The surface this binder covers on an EAL domain-containing protein from Virgibacillus is built from helices and loops, with aromatic and aliphatic side chains lying among charged ones. All structures and binding effects described here are predicted by computation rather than measured at the bench.

Target sequence: MFQTMNGEKDRLDFHHVFQPICALNEFKIYGYEALLRPKNFDNPELHFIDAKKNNYLFELDMTSIYRACLQYKRLSNKEELFVNICPSTIISSRFPEMMNEIIEDTTISPQSTILEISEAEKKEDLGLLTEWVNDLKNRGFAIALDDIGRGDSTLEAIIELDPDILKFDRFFARGIVSFQKKREYMRRIVEIFGKDKLIVLEGIETGEELKAANDVGITHGQGYFLGKPKAF

Starting design, an 82-residue minibinder: MNEELVKALEKIGKESTEQAQERLANVLEELRKKYKDDPEGRKKFKEFYKYANKEVKKIAEERGNEELYREFSFLIFVVSLM

Folding the sequences together gives this model.
Amino acid sequence: MFQTMNGEKDRLDFHHVFQPICALNEFKIYGYEALLRPKNFDNPELHFIDAKKNNYLFELDMTSIYRACLQYKRLSNKEELFVNICPSTIISSRFPEMMNEIIEDTTISPQSTILEISEAEKKEDLGLLTEWVNDLKNRGFAIALDDIGRGDSTLEAIIELDPDILKFDRFFARGIVSFQKKREYMRRIVEIFGKDKLIVLEGIETGEELKAANDVGITHGQGYFLGKPKAF
Amino acid sequence: MNEELVKALEKIGKESTEQAQERLANVLEELRKKYKDDPEGRKKFKEFYKYANKEVKKIAEERGNEELYREFSFLIFVVSLM
């Protein structure tokens, strides 16, 4: 299935780069996020918009996951792999069979693979999404929720999906050094969620920001200070 | 709608982002504190939260500034957790 899809369409012409996610207090790489880089679109956002408009979002999403997993396995990396997936892809009736093919063909370990779901994407049926997310967890995948705070029902999504990992965008890194209320908010978030969930702060660009993140109890981070996206 | 909340939202884009965020956060925190022990307080605060988020989205759209929406909507979300 995926081999036929790989060879036939300009709209599926892309590669991946990988950005490190680090444990902050030891400067150790925890894992890598696979980031799609399209050939025929200016950026991945435009590529996904085109896929929605032209009804190939499921194909793009599943092909991206397949290629990222295959590339990552060939590089013999042992750290966690983060791959992005759309909620609409997860709830598709085709999803279980195609995910089985990905596991079989790429030989990835679900236990070292994190499926990253954007909170900002439209969720038409949270109950159904929750059922499929639970199945993925039972198969050994970890779940990350990204773009927290951009949707109307963020707390509901955290409670119902029960993600293993929460990713907070650059807004929290920006001003974390100088803005006491932002540090108080992050400390509160760590108090509520940090015992049971891994918290990743994105957009760390300076050592001062890293130190401030550490001081409020954030354990993991991503950003140019920690490493830029690179081809392997 | 609460006059102080309306005034705080009107400052978005008219002062530094950090100043506008602090102003909005302070107003929302005071509103939550005011209704903390009210049996209907969660419902009333939810109305304030939704209004604030809707107005921030409107301001961001009017200015063509998606980053402004992200910055302020996330602040509103964090305050809502308290």

Every mutation is in the binder, and residues numbered above 82 belong to the target.

## Mutant 1

Q: Where does Ala25Phe land relative to the starting design?

A: On par, by prediction. Neither design docks in a reliable position, so the large ring on helix 2 cannot be assigned a partner. The starting design stays.

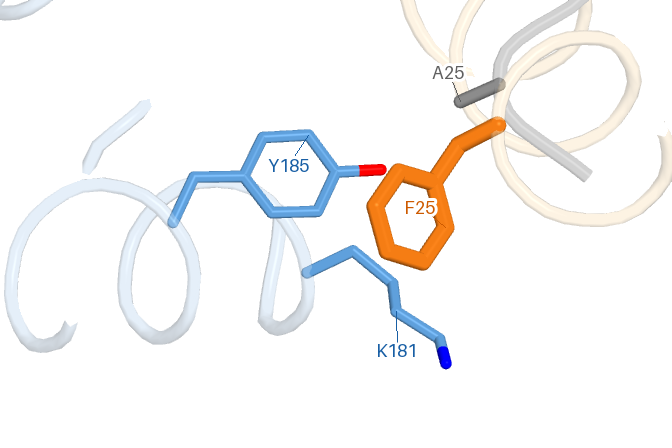
Ala25Phe is shown with target Lys181 and Tyr185, with the old side chain gray, the new one orange and target residues blue. Throughout, dashed lines are the polar contacts of just the one model drawn; only those that persist from model to model count as bonds in the text.

## Mutant 2

Q: If I introduce Glu71Gly, Val78Ala and Leu81Tyr, does binding go down?

A: Yes, predicted binding drops, and the set is discarded. Helix 4 loses an acid and some aliphatic bulk while gaining a ring. Glycine may weaken the helix, but there is no dependable complex to explain the result.

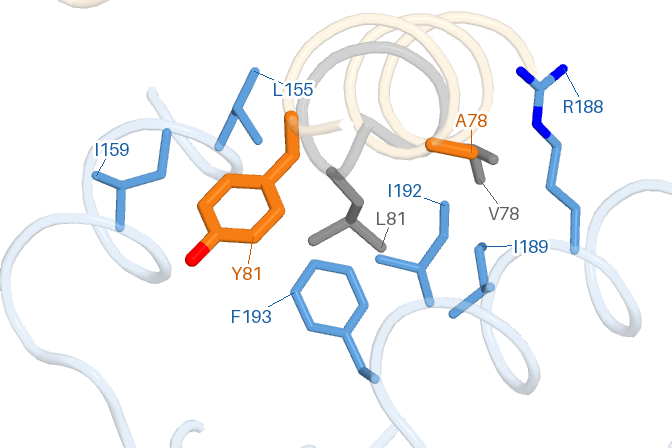
Leu81Tyr and Val78Ala are shown with target Leu155, Ile189, Ile192 and Phe193, the old binder overlaid on the new pose.

## Mutant 3

Q: Do Glu18Lys, Glu22Tyr and Glu71Lys reduce how well the binder holds onto the target?

A: Yes, the modelled hold is reduced, so none is kept. Replacing these acids on helices 2 and 4 makes the binder more positive, but its placement remains too uncertain to identify a cause.

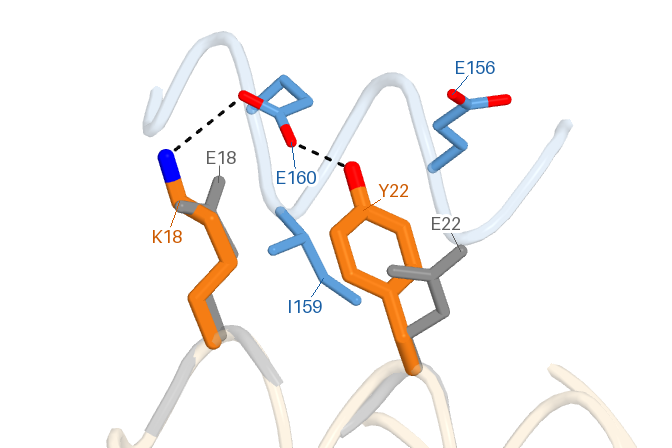
Glu18Lys and Glu22Tyr are shown with target Glu156, Ile159 and Glu160, the old binder overlaid on the new pose.

## Mutant 4

Q: Explain whether Glu22Gln gains or loses affinity compared with the starting design.

A: Neither; predicted affinity is about the same. The amide removes a charge from helix 2 while preserving size, and the binder still has no settled position. Glu22 stays.

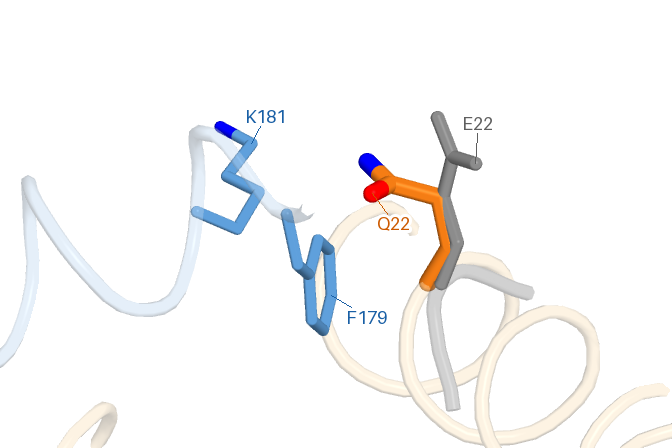
Glu22Gln is shown with target Phe179 and Lys181.

## Mutant 5

Q: Where does Asn53Tyr land relative to the starting design?

A: Above it in the predictions, making this the best design so far. A credible complex now emerges, with Tyr53 on helix 3 resting against target Gly151 and Asp152. Glycine leaves the loop backbone accessible, which probably suits a broad ring better than a short amide.

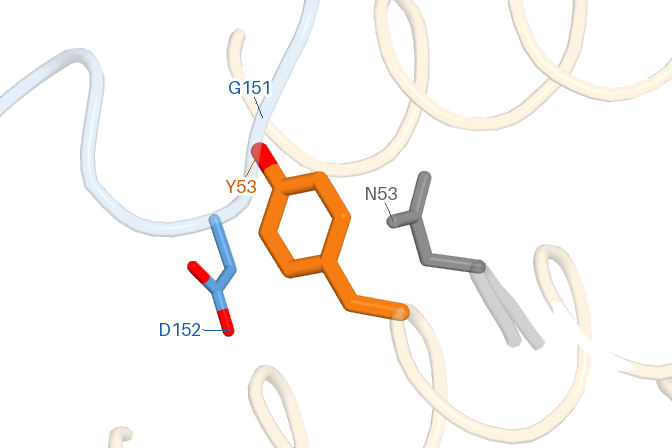
Asn53Tyr is shown with target Gly151 and Asp152.

## Mutant 6

Q: If I introduce Arg70Met, does binding go down?

A: Yes, it is predicted to drop. Arg70 on helix 4 forms a salt bridge with target Asp169 and lies against Phe171 and Arg150. Methionine removes the like charge beside Arg150, yet the docking becomes uncertain. The bridge apparently outweighs that repulsion, and Arg70 stays.

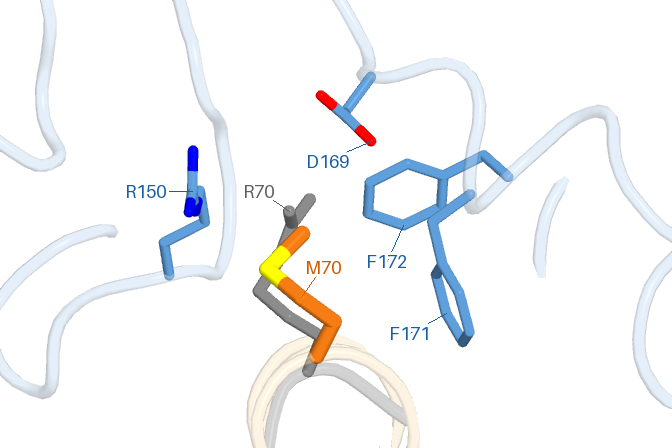
Arg70Met is shown with target Arg150, Asp169, Phe171 and Phe172.

## Mutant 7

Q: May I ask whether Glu71Val reduces the binder's hold on the target?

A: Yes, the computed hold is greatly reduced. Glu71 on helix 4 leans on target Phe171, whereas the valine mutant cannot be placed reliably. That contact alone hardly explains so large a loss; valine's shorter reach, missing charge or poorer fit in helices may contribute. Glu71 stays.

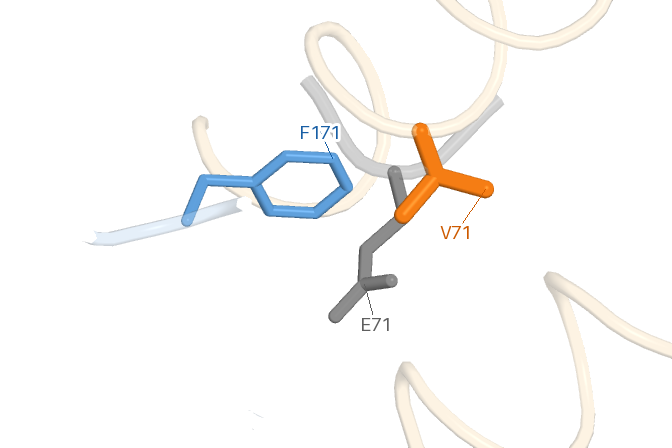
Glu71Val is shown with target Phe171.

## Mutant 8

Q: Explain whether Leu75Ile gains or loses affinity compared with the best design so far.

A: It gains predicted affinity and is carried forward. Both side chains reach from helix 4 to target Tyr185, while binder Glu22 picks up a contact with target Phe179. Isoleucine branches closer to the backbone, which may subtly improve how the binder sits.

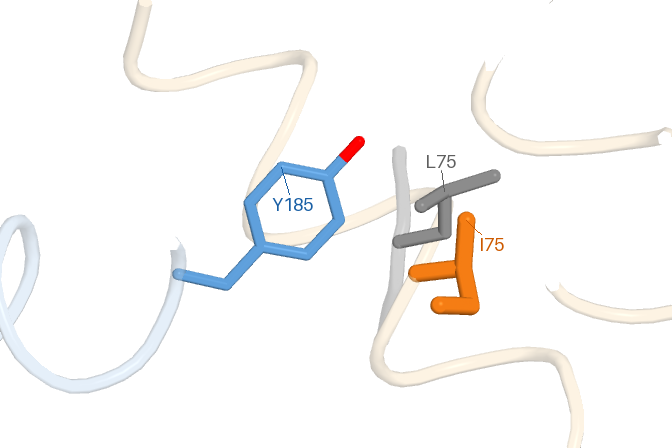
Leu75Ile is shown with target Tyr185.

## Mutant 9

Q: Where does the mutant with Glu18Arg, Arg32His and Glu66Asp land relative to the best design so far?

A: Above it, by prediction, and all three are kept. On helix 2, Arg18 retains a hydrogen bond to target Ser178 and contact with Phe179, and adds packing against Ser178. Position 32 has no lasting partner either way. On helix 4, the shorter Asp66 only grazes target Arg150, where Glu66 makes a salt bridge, and binder Lys50 loses its bridge to Asp152. Arginine's reach may offset these losses, but its effect is not isolated.

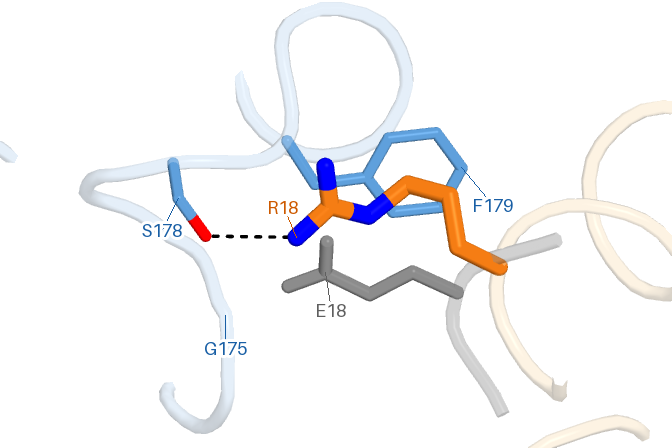
Glu18Arg is shown with target Gly175, Ser178 and Phe179.

## Mutant 10

Q: So if I introduce Phe74Val, does binding go down?

A: No, predicted binding holds about steady. Phe74 on helix 4 touches target Phe172, Lys182 and Tyr185, while valine touches Phe171 and Phe172. Binder Tyr49 gains contact with Asp152, and Tyr53 a hydrogen bond to the Gly149 backbone, but Arg18 releases Ser178 and Met82 leaves Tyr185. Gains and losses seem to cancel, and Phe74 stays.

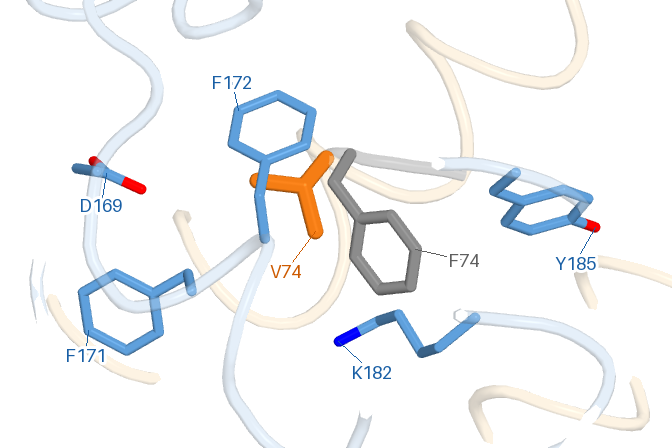
Phe74Val is shown with target Phe171, Phe172, Lys182 and Tyr185.

## Mutant 11

Q: Do Gln21Ile, Glu29Gln and Tyr53Phe reduce how well the binder holds on?

A: Yes, the predicted hold is far weaker, and the set is dropped. Beforehand, Gln21 on helix 2 touches target Phe179, Glu29 pairs with Lys181 and hydrogen-bonds to Tyr185, and Tyr53 hydrogen-bonds to the Gly151 backbone. Afterwards, no trustworthy arrangement remains. Losing the charge at 29 or the hydroxyl at 53 could be costly, though the three effects cannot be separated.

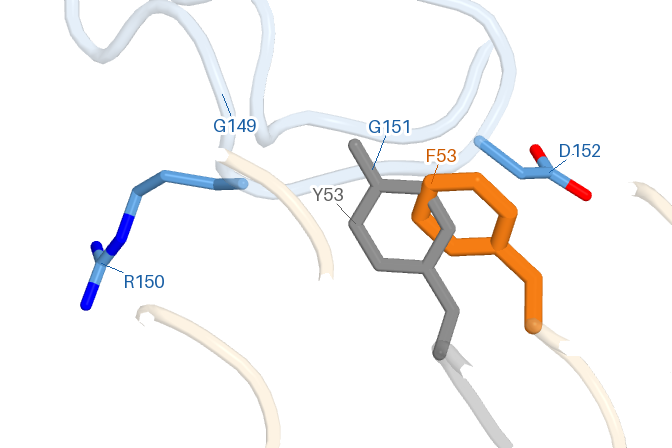
Tyr53Phe is shown with target Gly149, Arg150, Gly151 and Asp152.

## Mutant 12

Q: Explain whether Ala25Leu gains or loses affinity compared with the best design so far.

A: It loses predicted affinity, so Ala25 stays. Leucine meets the same target residues, Lys181 and Tyr185, but packing is lost between binder Arg18 and Ser178, Glu29 and Tyr185, and Val78 and Ile189. The extra bulk probably props the surfaces apart.

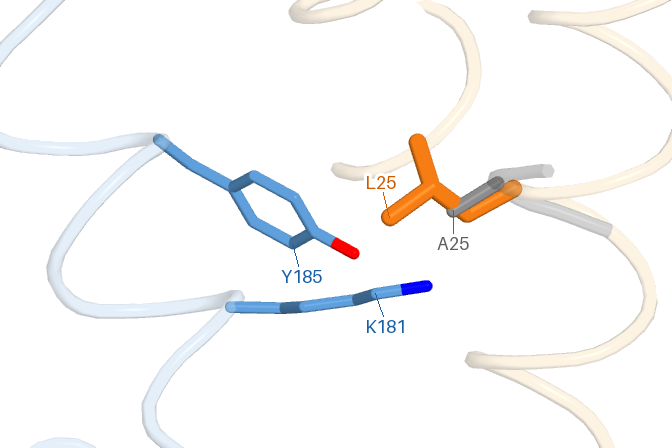
Ala25Leu is shown with target Lys181 and Tyr185.

## Mutant 13

Q: Where does Ala25Ile land relative to the best design so far?

A: Below it in the predictions, and it is not kept. Isoleucine adds target Phe179 to alanine's partners, and binder Tyr53 gains a hydrogen bond to the Gly149 backbone. However, its helix 2 neighbours Arg18, Gln21 and Glu29 lose packing against Ser178, Phe179 and Tyr185, respectively. Space here seems limited once the binder is docked; Ala25Phe may be neutral only because the starting design has no defined interface to disturb.

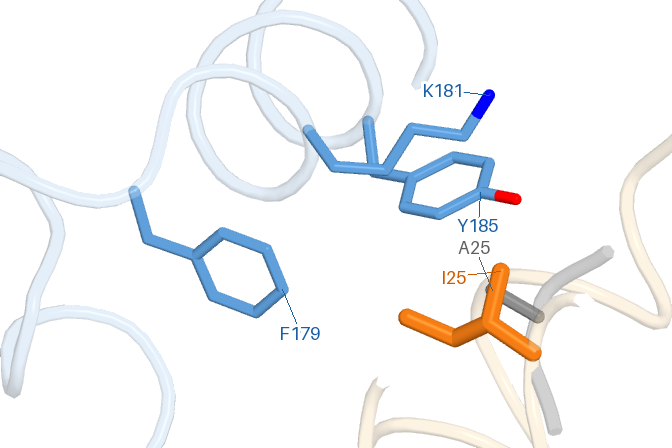
Ala25Ile is shown with target Phe179, Lys181 and Tyr185.

## Mutant 14

Q: If I introduce Glu67Asp and Leu81Ala, does binding go down?

A: No, predicted binding goes up, and both are carried forward. Each shortens a helix 4 side chain. Asp67 keeps the salt bridge to target Arg174 but gives up Arg170 and Phe171, while Ala81 keeps Phe193 but gives up Leu155 and Ile192. Binder Tyr53 also leaves Gly151, and Arg18 loses packing against Ser178. On helix 3, however, Lys46 and Lys50 gain salt bridges to target Glu156, and Lys50 hydrogen-bonds to the Asp152 backbone. The benefit may therefore be indirect.

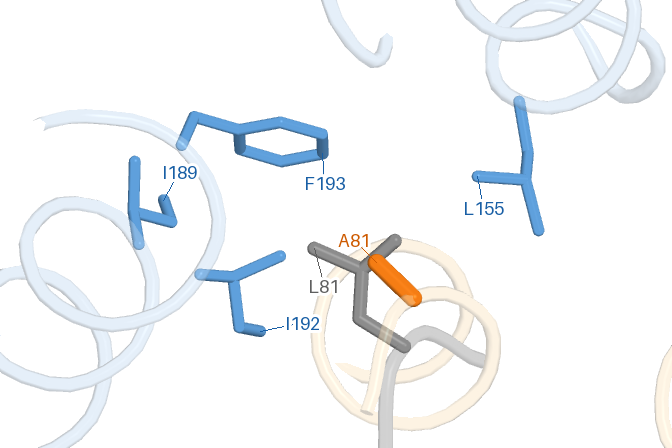
Leu81Ala is shown with target Leu155, Ile189, Ile192 and Phe193.

## Mutant 15

Q: May I ask whether Lys50Asp, Tyr53Arg and Met82Glu reduce the binder's hold?

A: Yes, the modelled hold falls sharply, and none is kept. Asp50 loses lysine's links to target Asp152 and Glu156, and may be repelled by both acids. Arg53 still touches Asp152 and adds hydrogen bonds to the Gly151 and Asp152 backbones. At the binder's tail, Glu82 turns a packing contact with target Arg188 into a salt bridge and touches Ile192. Despite these and other new contacts, binder Gln21 leaves Phe179 and Glu29 leaves Tyr185. The charge reversal is a plausible cause, but is not tested alone.

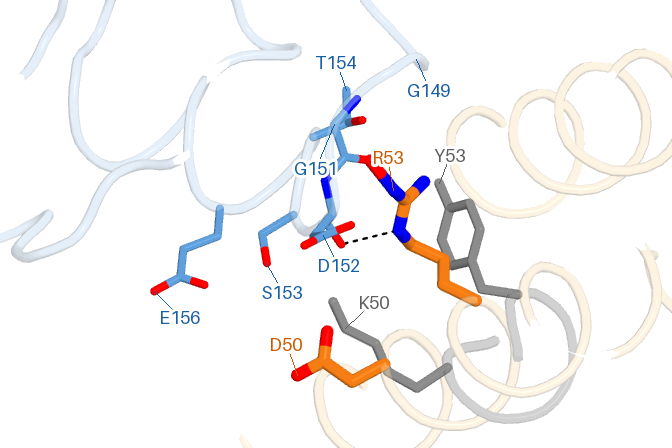
Tyr53Arg and Lys50Asp are shown with target Gly151, Asp152 and Glu156.

## Mutant 16

Q: Explain whether combining Phe74Met, Ser80Pro and Ala81Leu gains or loses affinity compared with the best design so far.

A: It gains predicted affinity, and all three helix 4 mutations are kept. Flexible Met74 retains target Phe172 and Lys182 but releases Phe171 and Tyr185. Pro80 loses serine's faint contact with Leu155. The restored Leu81 trades Phe193 for Leu155 and Ile192, and its backbone hydrogen-bonds to Arg188. Elsewhere, binder Tyr49 and Lys50 settle against Asp152 and Tyr53 bonds to the Gly149 backbone, while Lys50 loses its polar links and Ala25 leaves Tyr185. Fuller coverage of the hydrophobic patch may help, but no single mutation can be credited.

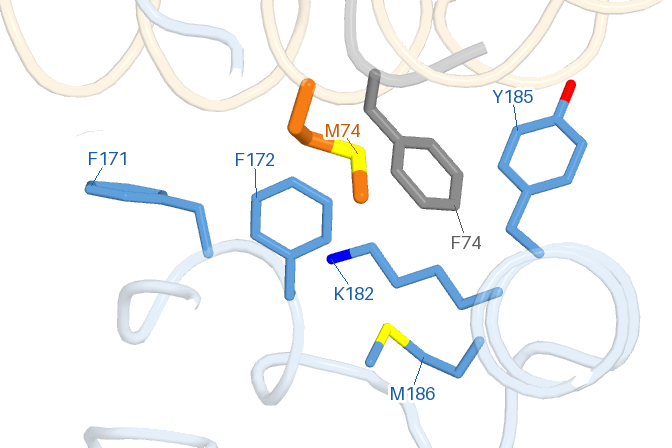
Phe74Met is shown with target Phe171, Phe172, Lys182 and Tyr185.

## Mutant 17

Q: Where does the mutant with Arg18Glu and Met74Phe land relative to the best design so far?

A: Below it, by prediction, so Arg18 and Met74 stay. Glu18 still touches target Phe179 but loses the hydrogen bond to the Ser178 backbone, plausibly because a carboxylate cannot donate one. Binder Lys46 also loses its bridge to Glu156. Phe74 and Ala25 regain Tyr185, and Val78 regains Ile189, but this packing apparently fails to compensate. Either mutation could be responsible.

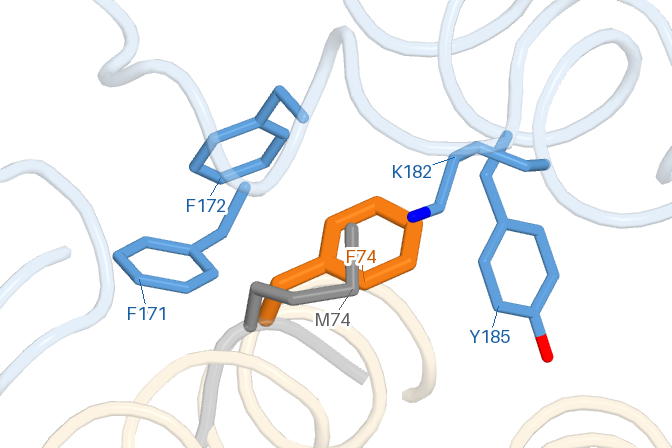
Met74Phe is shown with target Phe171, Phe172, Lys182 and Tyr185.

## What this target wants

The best design overall is mutant 16, predicted to be far better than the start. It carries Glu18Arg, Arg32His, Asn53Tyr, Glu66Asp, Glu67Asp, Phe74Met, Leu75Ile and Ser80Pro.

Final sequence: MNEELVKALEKIGKESTRQAQERLANVLEELHKKYKDDPEGRKKFKEFYKYAYKEVKKIAEERGNDDLYREFSMIIFVVPLM

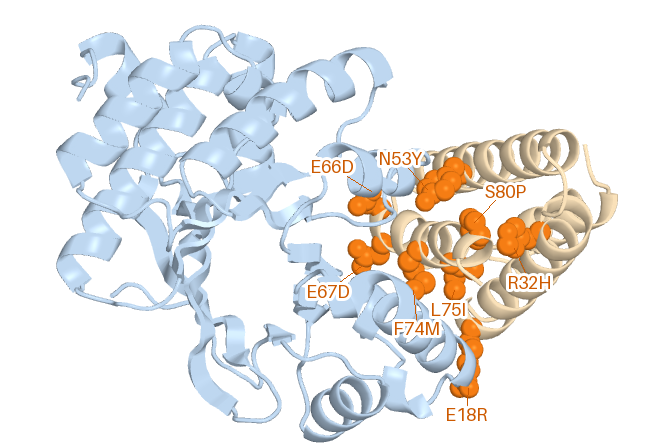
The final complex is shown with the target pale blue, the binder pale orange and side chains that differ from the start as orange spheres.

On helix 3, the predictions favor tyrosine at 53, offering a ring and a hydroxyl to the target's Gly149 to Asp152 loop, with lysines at 46 and 50 facing Glu156 and Asp152.

On helix 4, they favor complementary charges: Arg70 for target Asp169, Glu71 for Arg174 and Lys182, and acids at 66 and 67 for Arg150 and Arg170. Hydrophobic side chains follow, with Ile75 and Val78 against target Tyr185, Met74 and Phe77 against Phe172, and Leu81 against Leu155 and Ile192. Positions 74 and 81 appear to tolerate different sizes.

On helix 2, they favor a small alanine at 25 and, on evidence from combined mutations, Arg18 for target Ser178 and Glu29 for Lys181 and Tyr185.

The predictions argue against leucine or isoleucine at 25 and hydrophobic replacements at 70 or 71. With less certainty about the individual causes, they also disfavor an acid at 50 and the loss of the polar groups at 21, 29 and 53.